Target, an archaeal PRC-barrel domain-containing protein: MAKILAKNLANKRVMLTDGSELGTANNVIMETHTGELLYLLVKPSTVVDTSKYKTQDGYLLIPFEAVRAAKDYAIVDKKLITGSDFD

Starting antibody Fv, numbered sequentially along each chain: VH: QVQLVQSGAEVKKPGSSVKVSCKASGGTYTIYEDGWVRQAPGQGLEWVGSVIPVIGIANYARKFQGRVTITADKSSNIAYMELTSLRFEDTAVYYCARELFSFPLRRGGFYSLGMSVWGQGTTVTVSS VL: QSALTQPPSASGSPGQSVTISCTGTYNDIGNHNYLSWYQQHAGKVPKLMIFEVSKRPSGVPDRFSGSKSGNTASLTVSGLQAEDEADYYCSSYDSSLSADVFGGGTKLTVL

Co-folded model of the target and the binder:
Amino acid sequence: MAKILAKNLANKRVMLTDGSELGTANNVIMETHTGELLYLLVKPSTVVDTSKYKTQDGYLLIPFEAVRAAKDYAIVDKKLITGSDFD
Amino acid sequence: QVQLVQSGAEVKKPGSSVKVSCKASGGTYTIYEDGWVRQAPGQGLEWVGSVIPVIGIANYARKFQGRVTITADKSSNIAYMELTSLRFEDTAVYYCARELFSFPLRRGGFYSLGMSVWGQGTTVTVSS
Amino acid sequence: QSALTQPPSASGSPGQSVTISCTGTYNDIGNHNYLSWYQQHAGKVPKLMIFEVSKRPSGVPDRFSGSKSGNTASLTVSGLQAEDEADYYCSSYDSSLSADVFGGGTKLTVL
Repeated sequence: MAKILAKNLANKRVMLTDGSELGTANNVIMETHTGELLYLLVKPSTVVDTSKYKTQDGYLLIPFEAVRAAKDYAIVDKKLITGSDFD
Repeated sequence: QVQLVQSGAEVKKPGSSVKVSCKASGGTYTIYEDGWVRQAPGQGLEWVGSVIPVIGIANYARKFQGRVTITADKSSNIAYMELTSLRFEDTAVYYCARELFSFPLRRGGFYSLGMSVWGQGTTVTVSS
Repeated sequence: QSALTQPPSASGSPGQSVTISCTGTYNDIGNHNYLSWYQQHAGKVPKLMIFEVSKRPSGVPDRFSGSKSGNTASLTVSGLQAEDEADYYCSSYDSSLSADVFGGGTKLTVL
């Protein structure tokens, strides 16, 4: 399940629920003990203010529970990341 | 539970335009895709196009490119399909249908749920 | 051509199983799992029976099952009942066109 999901998300455009674009989906971060998916790694577009997000090695760390998939797009529910940290 | 209610039947002349509305009620989802599917008399289902209201992106079947515009008003929960330059073969029942997206599971994936909610259909008749 | 190919008809006797095929391409069936099956009784709106190749929405009996192999998806209706007599459509997403597509439909007759 997780391997198929990560493959299906690779290279999708990542959009917020306000219609703005975050970047391109790259990979996922998984908790090694449980196999739980924790974050979607997003390569930010050049116009994104990355200071508003958790980052690692230049990638945005988007809480996985905020991610929705729509065929060609990964849509991030802004309400699940705005004003609150999921960690 | 989401319900989709469409505008009433239309009788149109060739060369004119029609705009069908689809009003959603009862749901709490903010991320969904509103699709439009038509069915000519005695024929199968044919996808016309769709819109994802939250991001404002629409896609159209190649057959309808240039003649169809699909829009959505997120604040009112109404989607619209406008078809121009009507032909006799555009006579059909036009359905709106909503595709919902589920949450990711902690260990699993997430799903497109297919077009799980359908409007009642709008009959468009093109005749001279 | 992005249309999915279904047999125009299928039939079976009560209690038997019938399988309806849906053949497409790598870009609309082979490379992803956005594939659904719809049932439509005469004069009614379509009803979602299967999504994501093999999953059933709540309320759909487990005698409806789906699968795929390569570029061909299958809907199997076991324990055939009179009310299963309907038109059945597969639908998928064509990633090369960014468009949904339907099969031509299969009229299932219960003998």

All structures and outcomes here are computed; none is measured.

## Candidate 1

Introduced into the starting design, heavy Glu99→Asp/Arg106→Thr/Arg107→Ser produces no net change in predicted binding. The shorter Asp99 loses the salt bridge to target Lys71. Thr106 gives up a salt bridge to target Glu36 and a backbone hydrogen bond with target Leu37, while Ser107 lets go of target Thr34. These polar contacts appear dispensable here, in the case of target Lys71 perhaps because heavy Glu33 and light Asp100 still pair with it. The starting design remains the current lead.

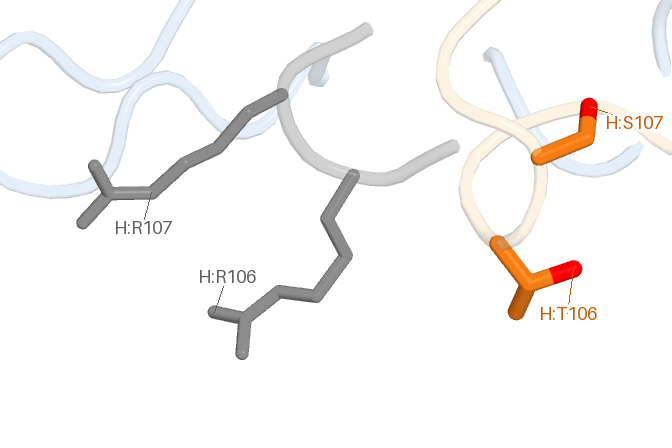
Heavy Arg106→Thr/Arg107→Ser, with the old binder laid onto the new pose, old side chains gray, new ones orange and no target residue (blue elsewhere) near enough to draw. These views use one predicted model apiece and draw its polar contacts as dashes; the discussion ignores those that don't recur across predictions.

## Candidate 2

The heavy Phe101→Val variant is predicted to be as good a binder as the current lead. In CDR-H3, phenylalanine rests against target Ala70, and valine touches both Ala69 and Ala70. Nearby, heavy Leu105 replaces heavy Pro104 against target Phe64. A smaller hydrophobic side chain seems sufficient beside these alanines, but it is not adopted.

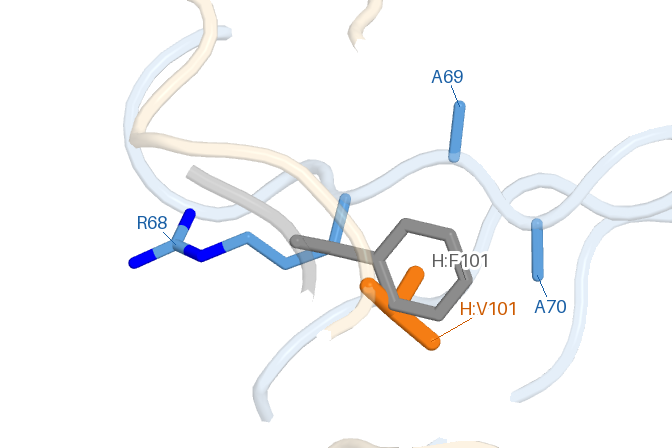
Heavy Phe101→Val beside target Arg68, Ala69 and Ala70.

## Candidate 3

The computed effect of light Tyr34→Leu on binding, judged against the current lead, is neutral. Leucine lies against target Lys71 as tyrosine does, which suggests that this CDR-L1 contact needs neither the ring nor the hydroxyl. Tyrosine stays.

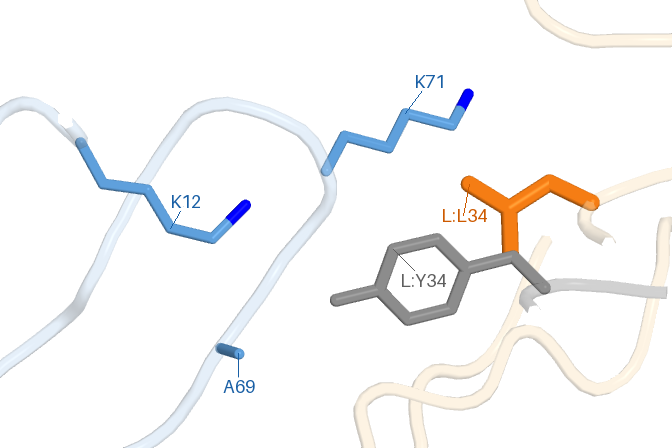
Light Tyr34→Leu with target Lys12, Ala69 and Lys71.

## Candidate 4

One would expect the variant with heavy Leu105→Met and light Ser95→Ala/Ser98→Lys to bind more tightly than the current lead. In CDR-L3, Lys98 turns a hydrogen bond to target Asp72 into a salt bridge, and Ala95 grazes the same aspartate. Heavy position 105 has no stable contact before or after. The new charge pair is a plausible cause, though no substitution is tested alone. All three are carried forward.

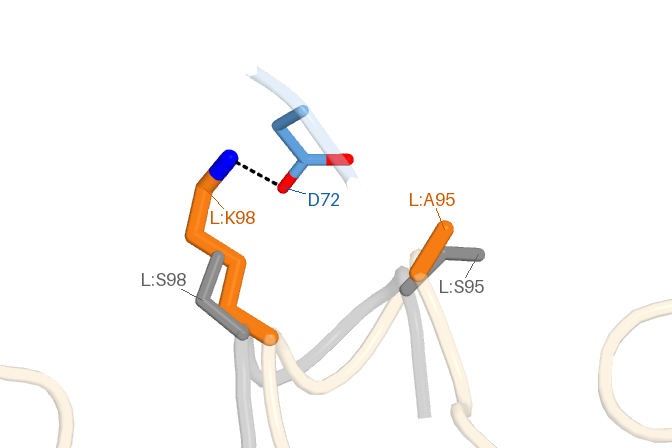
Light Ser95→Ala/Ser98→Lys near target Asp72.

## Candidate 5

Under heavy Leu100→Tyr/Tyr111→His and light His32→Asn, predicted binding is preserved. None of these CDR-H3 and CDR-L1 positions holds a lasting contact with the target in either form. Each change could be harmless, or their effects could cancel. The current lead is unchanged.

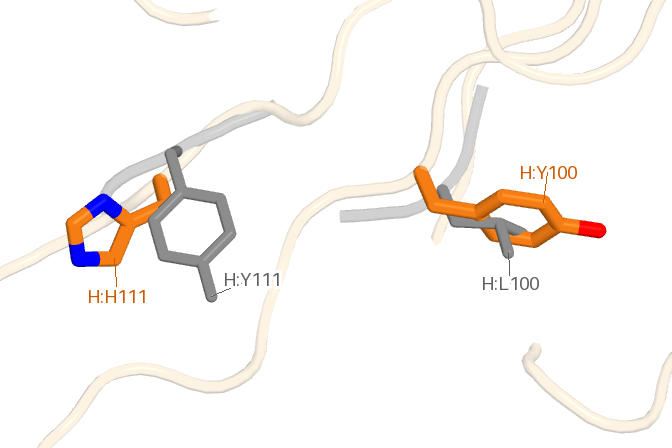
Heavy Leu100→Tyr/Tyr111→His, with no target residue close enough to draw.

## Candidate 6

Introduced into the current lead, light Tyr34→Gln produces no net change in modelled binding. Glutamine only brushes target Lys71, and the salt bridge from heavy Glu99 to that lysine disappears. As in candidate 1, the network around the lysine seems to tolerate some thinning. The substitution is not kept.

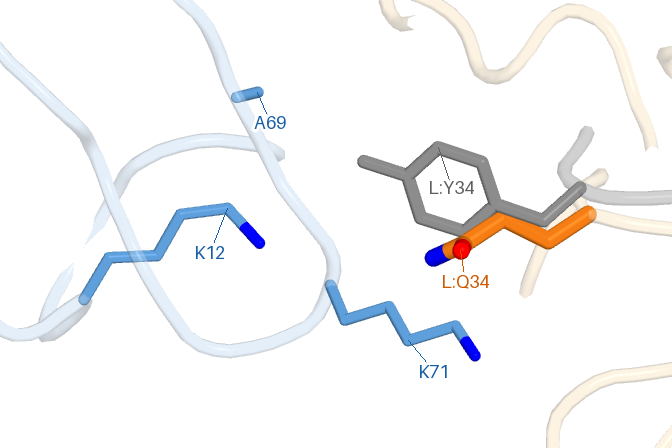
Light Tyr34→Gln with target Lys12, Ala69 and Lys71.

## Candidate 7

The heavy Pro104→Ala variant is predicted to be a better binder than the current lead. Proline sits against target Phe64 and Val67, whereas alanine makes no stable contact, and the pose shifts. Heavy Phe103 moves from target Arg68 to Phe64, heavy Phe101 reaches target Lys71, and heavy Ile57 meets target Met15. Removing proline's backbone constraint may let CDR-H3 settle differently, pairing aromatic rings across the interface. This becomes the current lead.

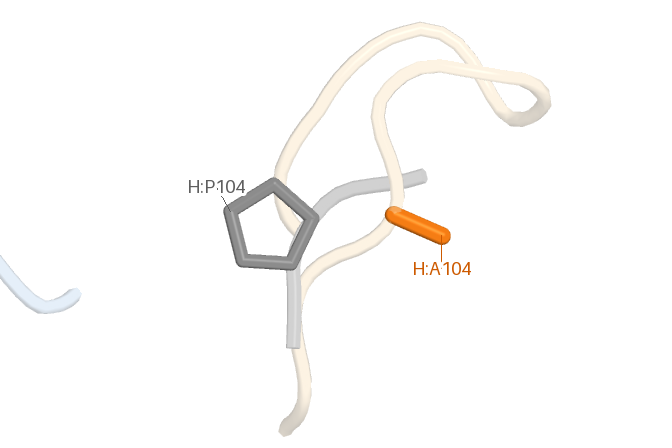
Heavy Pro104→Ala, with the old binder laid onto the new pose and no target residue within drawing range.

## Candidate 8

The predicted effect of heavy Asn59→Asp with light Tyr34→Ile/Asp100→Glu is a large reduction in binding relative to the current lead. Light Glu100 keeps the salt bridge to target Lys71, but the lysine loses its packing against light position 34 and heavy Phe101, along with its bridge to heavy Glu99. In CDR-H2, Asp59 loses a faint contact with target Tyr73, and Ile57 leaves target Met15. Eroding both sites together may explain the drop, with no single substitution clearly responsible. The set is discarded.

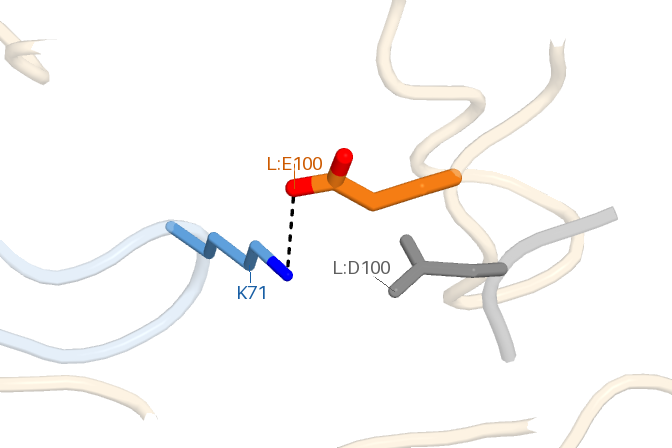
Light Asp100→Glu beside target Lys71.

## Candidate 9

One would expect the variant with heavy Ile55→Pro and light Tyr93→Phe/Asp100→Glu to bind far more weakly than the current lead. No reliable pose emerges, so only the old contacts offer clues. Heavy Ile55 covers target Met15, Tyr73 and Ile75, and proline could distort its loop. Light Tyr93 hydrogen-bonds to target Asp72, which a phenylalanine side chain cannot do. Light Glu100 recurs from candidate 8 but is never isolated. Nothing is retained.

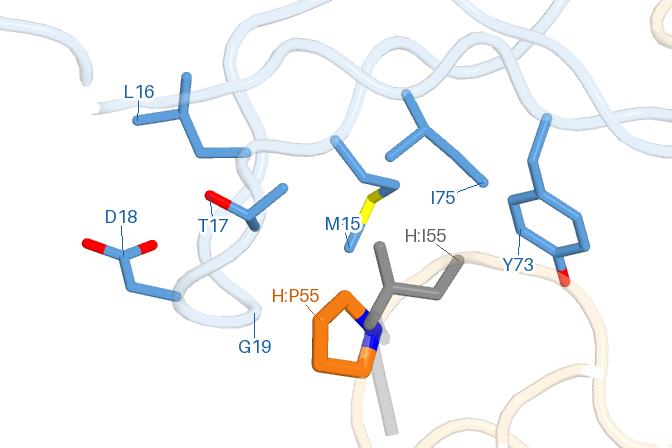
Heavy Ile55→Pro, laid onto the earlier pose, among target residues including Met15, Tyr73 and Ile75.

## Candidate 10

Under heavy Glu99→Arg/Gly108→Ser/Phe110→Asp, computed binding is severely impaired. Phe110 in the current lead nestles among target Leu9, Phe64, Val67, Arg68 and Ala69, with a backbone hydrogen bond to target Asn8. Aspartate abandons this largely hydrophobic patch for a salt bridge with target Lys12, and the pose shifts. Arg99 brings a positive charge close to target Lys71, while position 108 remains marginal. Lost burial and charge repulsion are both likely costs, and the current lead stands.

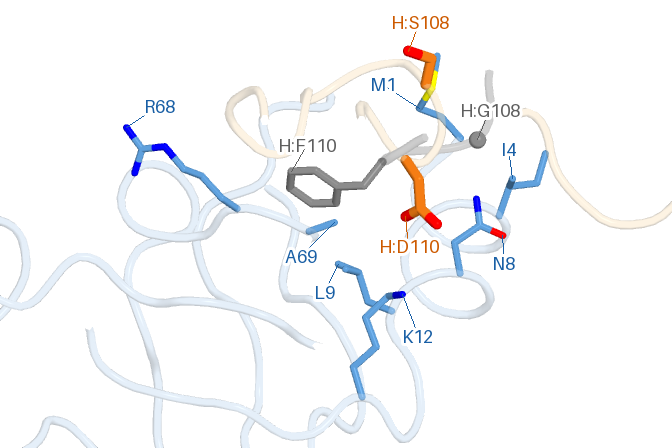
Heavy Gly108→Ser/Phe110→Asp with target residues including Asn8, Leu9, Lys12 and Arg68.

## Candidate 11

Introduced into the current lead, heavy Tyr111→His produces a loss in predicted binding. Neither side chain steadily engages the target, but neighbouring heavy Phe110 loses its backbone hydrogen bond to target Asn8 while picking up target Leu5. Tyr111 may help position the loop, and it stays. The same substitution belongs to neutral candidate 5, where its companions or the earlier pose may mask the cost.

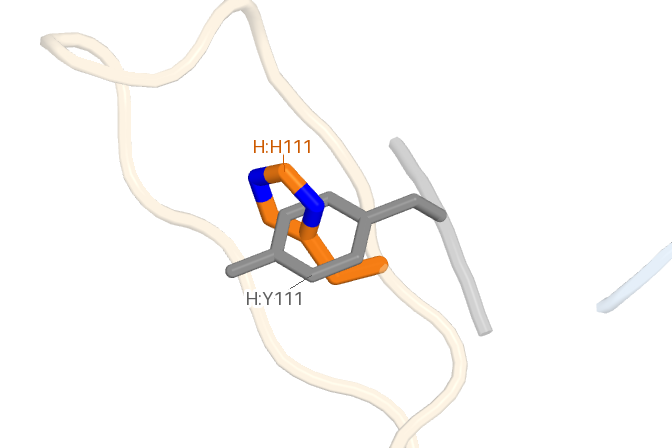
Heavy Tyr111→His, with no target residue near enough to show.

## Candidate 12

The variant with heavy Leu100→Tyr/Ser102→Thr and light His32→Asn is modelled as a better binder than the current lead. The contacts do not explain this: none of these residues steadily touches the target, and heavy Glu33 loses packing against target Lys71 while keeping its salt bridge. An effect on loop shape is possible. Candidate 5 shares two of the substitutions but differs in too many other ways to assign credit. All three enter the current lead.

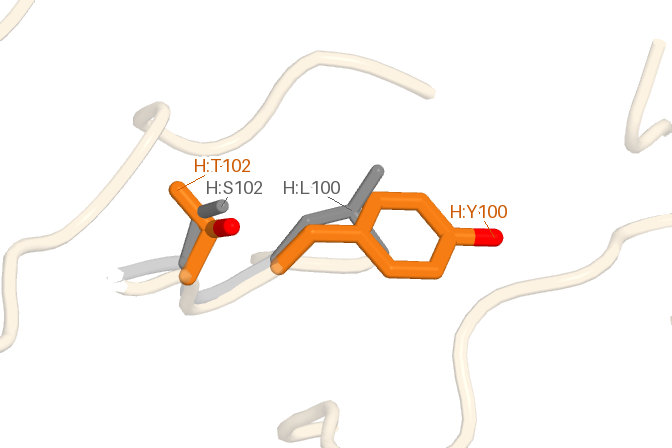
Heavy Leu100→Tyr/Ser102→Thr, with no target residue in drawing range.

## Candidate 13

The computed effect of heavy Ile55→Leu on binding, judged against the current lead, is a large reduction. Leucine still meets target Met15, Tyr73 and Ile75, and the losses lie elsewhere. Heavy Ile57 leaves target Met15, heavy Met105 leaves target Leu5, which it reaches in the current lead, and heavy Phe110 loses its bond to target Asn8. Isoleucine's branching near the backbone may set how the binder sits on these strands, so hydrophobicity alone seems insufficient. Ile55 stays.

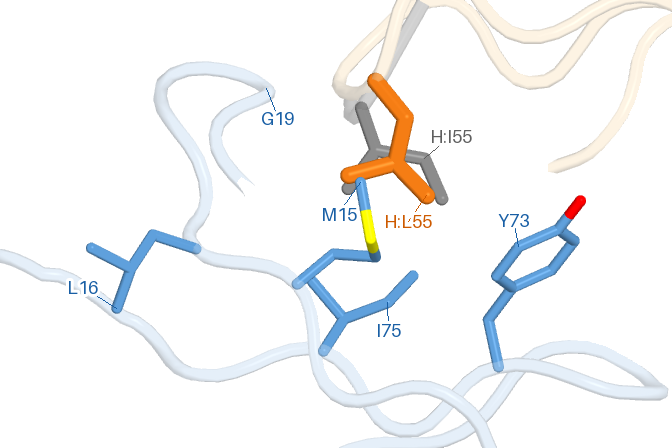
Heavy Ile55→Leu with target Met15, Leu16, Gly19, Tyr73 and Ile75.

## Candidate 14

One would expect the variant with heavy Ile57→Pro and light Tyr34→Lys/Tyr93→Asn to bind much more weakly than the current lead. It cannot be placed on the target with confidence. Proline may disrupt CDR-H2 where Ile57 covers target Met15 and Tyr73. Light Lys34 could repel target Lys71, and light Asn93 lacks the ring that lies against target Lys71 and Asp72. These possibilities cannot be separated, and the set is dropped.

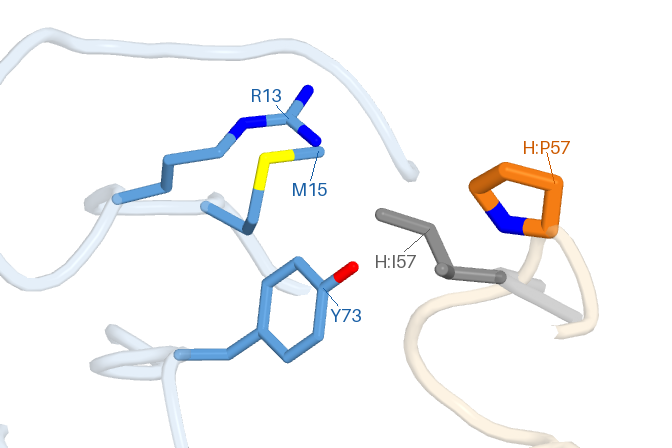
Heavy Ile57→Pro, laid onto the earlier pose, with target Arg13, Met15 and Tyr73.

## Candidate 15

Under heavy Ala104→Pro, predicted binding is greatly impaired. Proline regains target Phe64, heavy Phe103 returns to target Arg68, and heavy Arg106 meets target Glu36. However, heavy Ile57 loses target Met15, and heavy Phe110 loses its bond to target Asn8. This reversal of candidate 7 supports the idea that the loop's arrangement matters more than proline's own contact. The current lead keeps alanine.

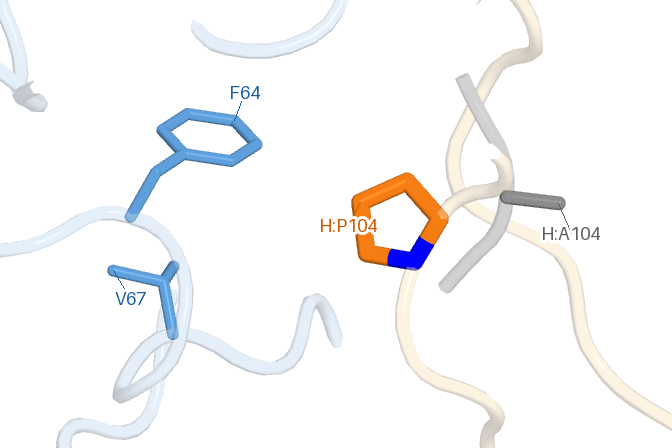
Heavy Ala104→Pro near target Phe64 and Val67, with the old binder laid onto the new pose.

## Candidate 16

Introduced into the current lead, heavy Ile52→Leu/Arg106→Lys/Phe110→Ser produces a large loss in predicted binding. The pose shifts, position 52 trades target Tyr73 for Ala70, and Ser110 leaves the hydrophobic patch. Lys106 forms salt bridges with target Glu36 and Glu65, which apparently cannot compensate. As in candidate 10, removing heavy Phe110 is a likely but unisolated cause. The substitutions are rejected.

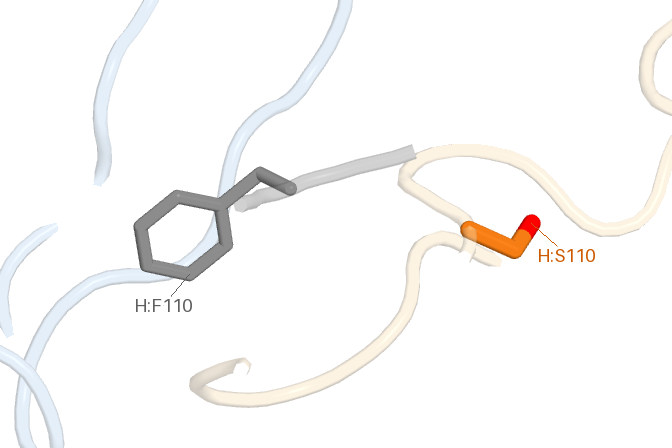
Heavy Phe110→Ser, with the old binder laid onto the new pose and no target residue close enough to draw.

## Final design

Candidate 12 is the best overall and is predicted to bind far better than the start, with a confidently modelled interface. It carries heavy Leu100→Tyr/Ser102→Thr/Pro104→Ala/Leu105→Met and light His32→Asn/Ser95→Ala/Ser98→Lys.

Final sequence: VH: QVQLVQSGAEVKKPGSSVKVSCKASGGTYTIYEDGWVRQAPGQGLEWVGSVIPVIGIANYARKFQGRVTITADKSSNIAYMELTSLRFEDTAVYYCAREYFTFAMRRGGFYSLGMSVWGQGTTVTVSS VL: QSALTQPPSASGSPGQSVTISCTGTYNDIGNNNYLSWYQQHAGKVPKLMIFEVSKRPSGVPDRFSGSKSGNTASLTVSGLQAEDEADYYCSSYDASLKADVFGGGTKLTVL

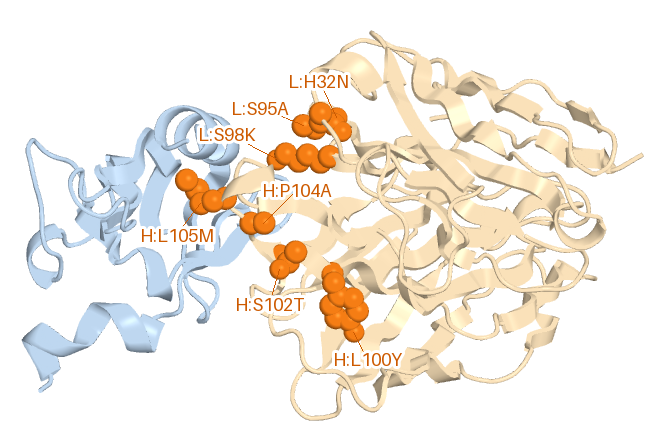
The final complex, with the target pale blue, the binder pale orange and side chains that differ from the start as orange spheres.

## What the predictions favor

The predictions favor hydrophobic cover in two regions. On the target's strands, Met15, Tyr73 and Ile75 take heavy Ile52, Val54, Ile55 and Ile57, with isoleucine strongly preferred over leucine at 55. Around target Leu5, Leu9 and Phe64, the favored design places heavy Phe103, Met105 and Phe110, whose backbone also bonds to target Asn8. Heavy Ala104 and Tyr111 appear to support this arrangement indirectly.

Target Lys71 is best served by acidic partners, heavy Glu33 and Glu99 and light Asp100, with some latitude for aspartate at heavy 99, valine at heavy 101 and leucine or glutamine at light 34. Target Asp72 takes a hydrogen bond from light Tyr93. Light Lys98 may help too, although its salt bridge is not among the final contacts.

The predictions argue against proline at heavy 104 and histidine at heavy 111 in the later pose. On the evidence of combined substitutions only, they also disfavor proline in CDR-H2, small polar residues at heavy 110, positive charge beside target Lys71, glutamate at light 100 and replacing light Tyr93. New peripheral salt bridges do not appear to repay lost hydrophobic packing.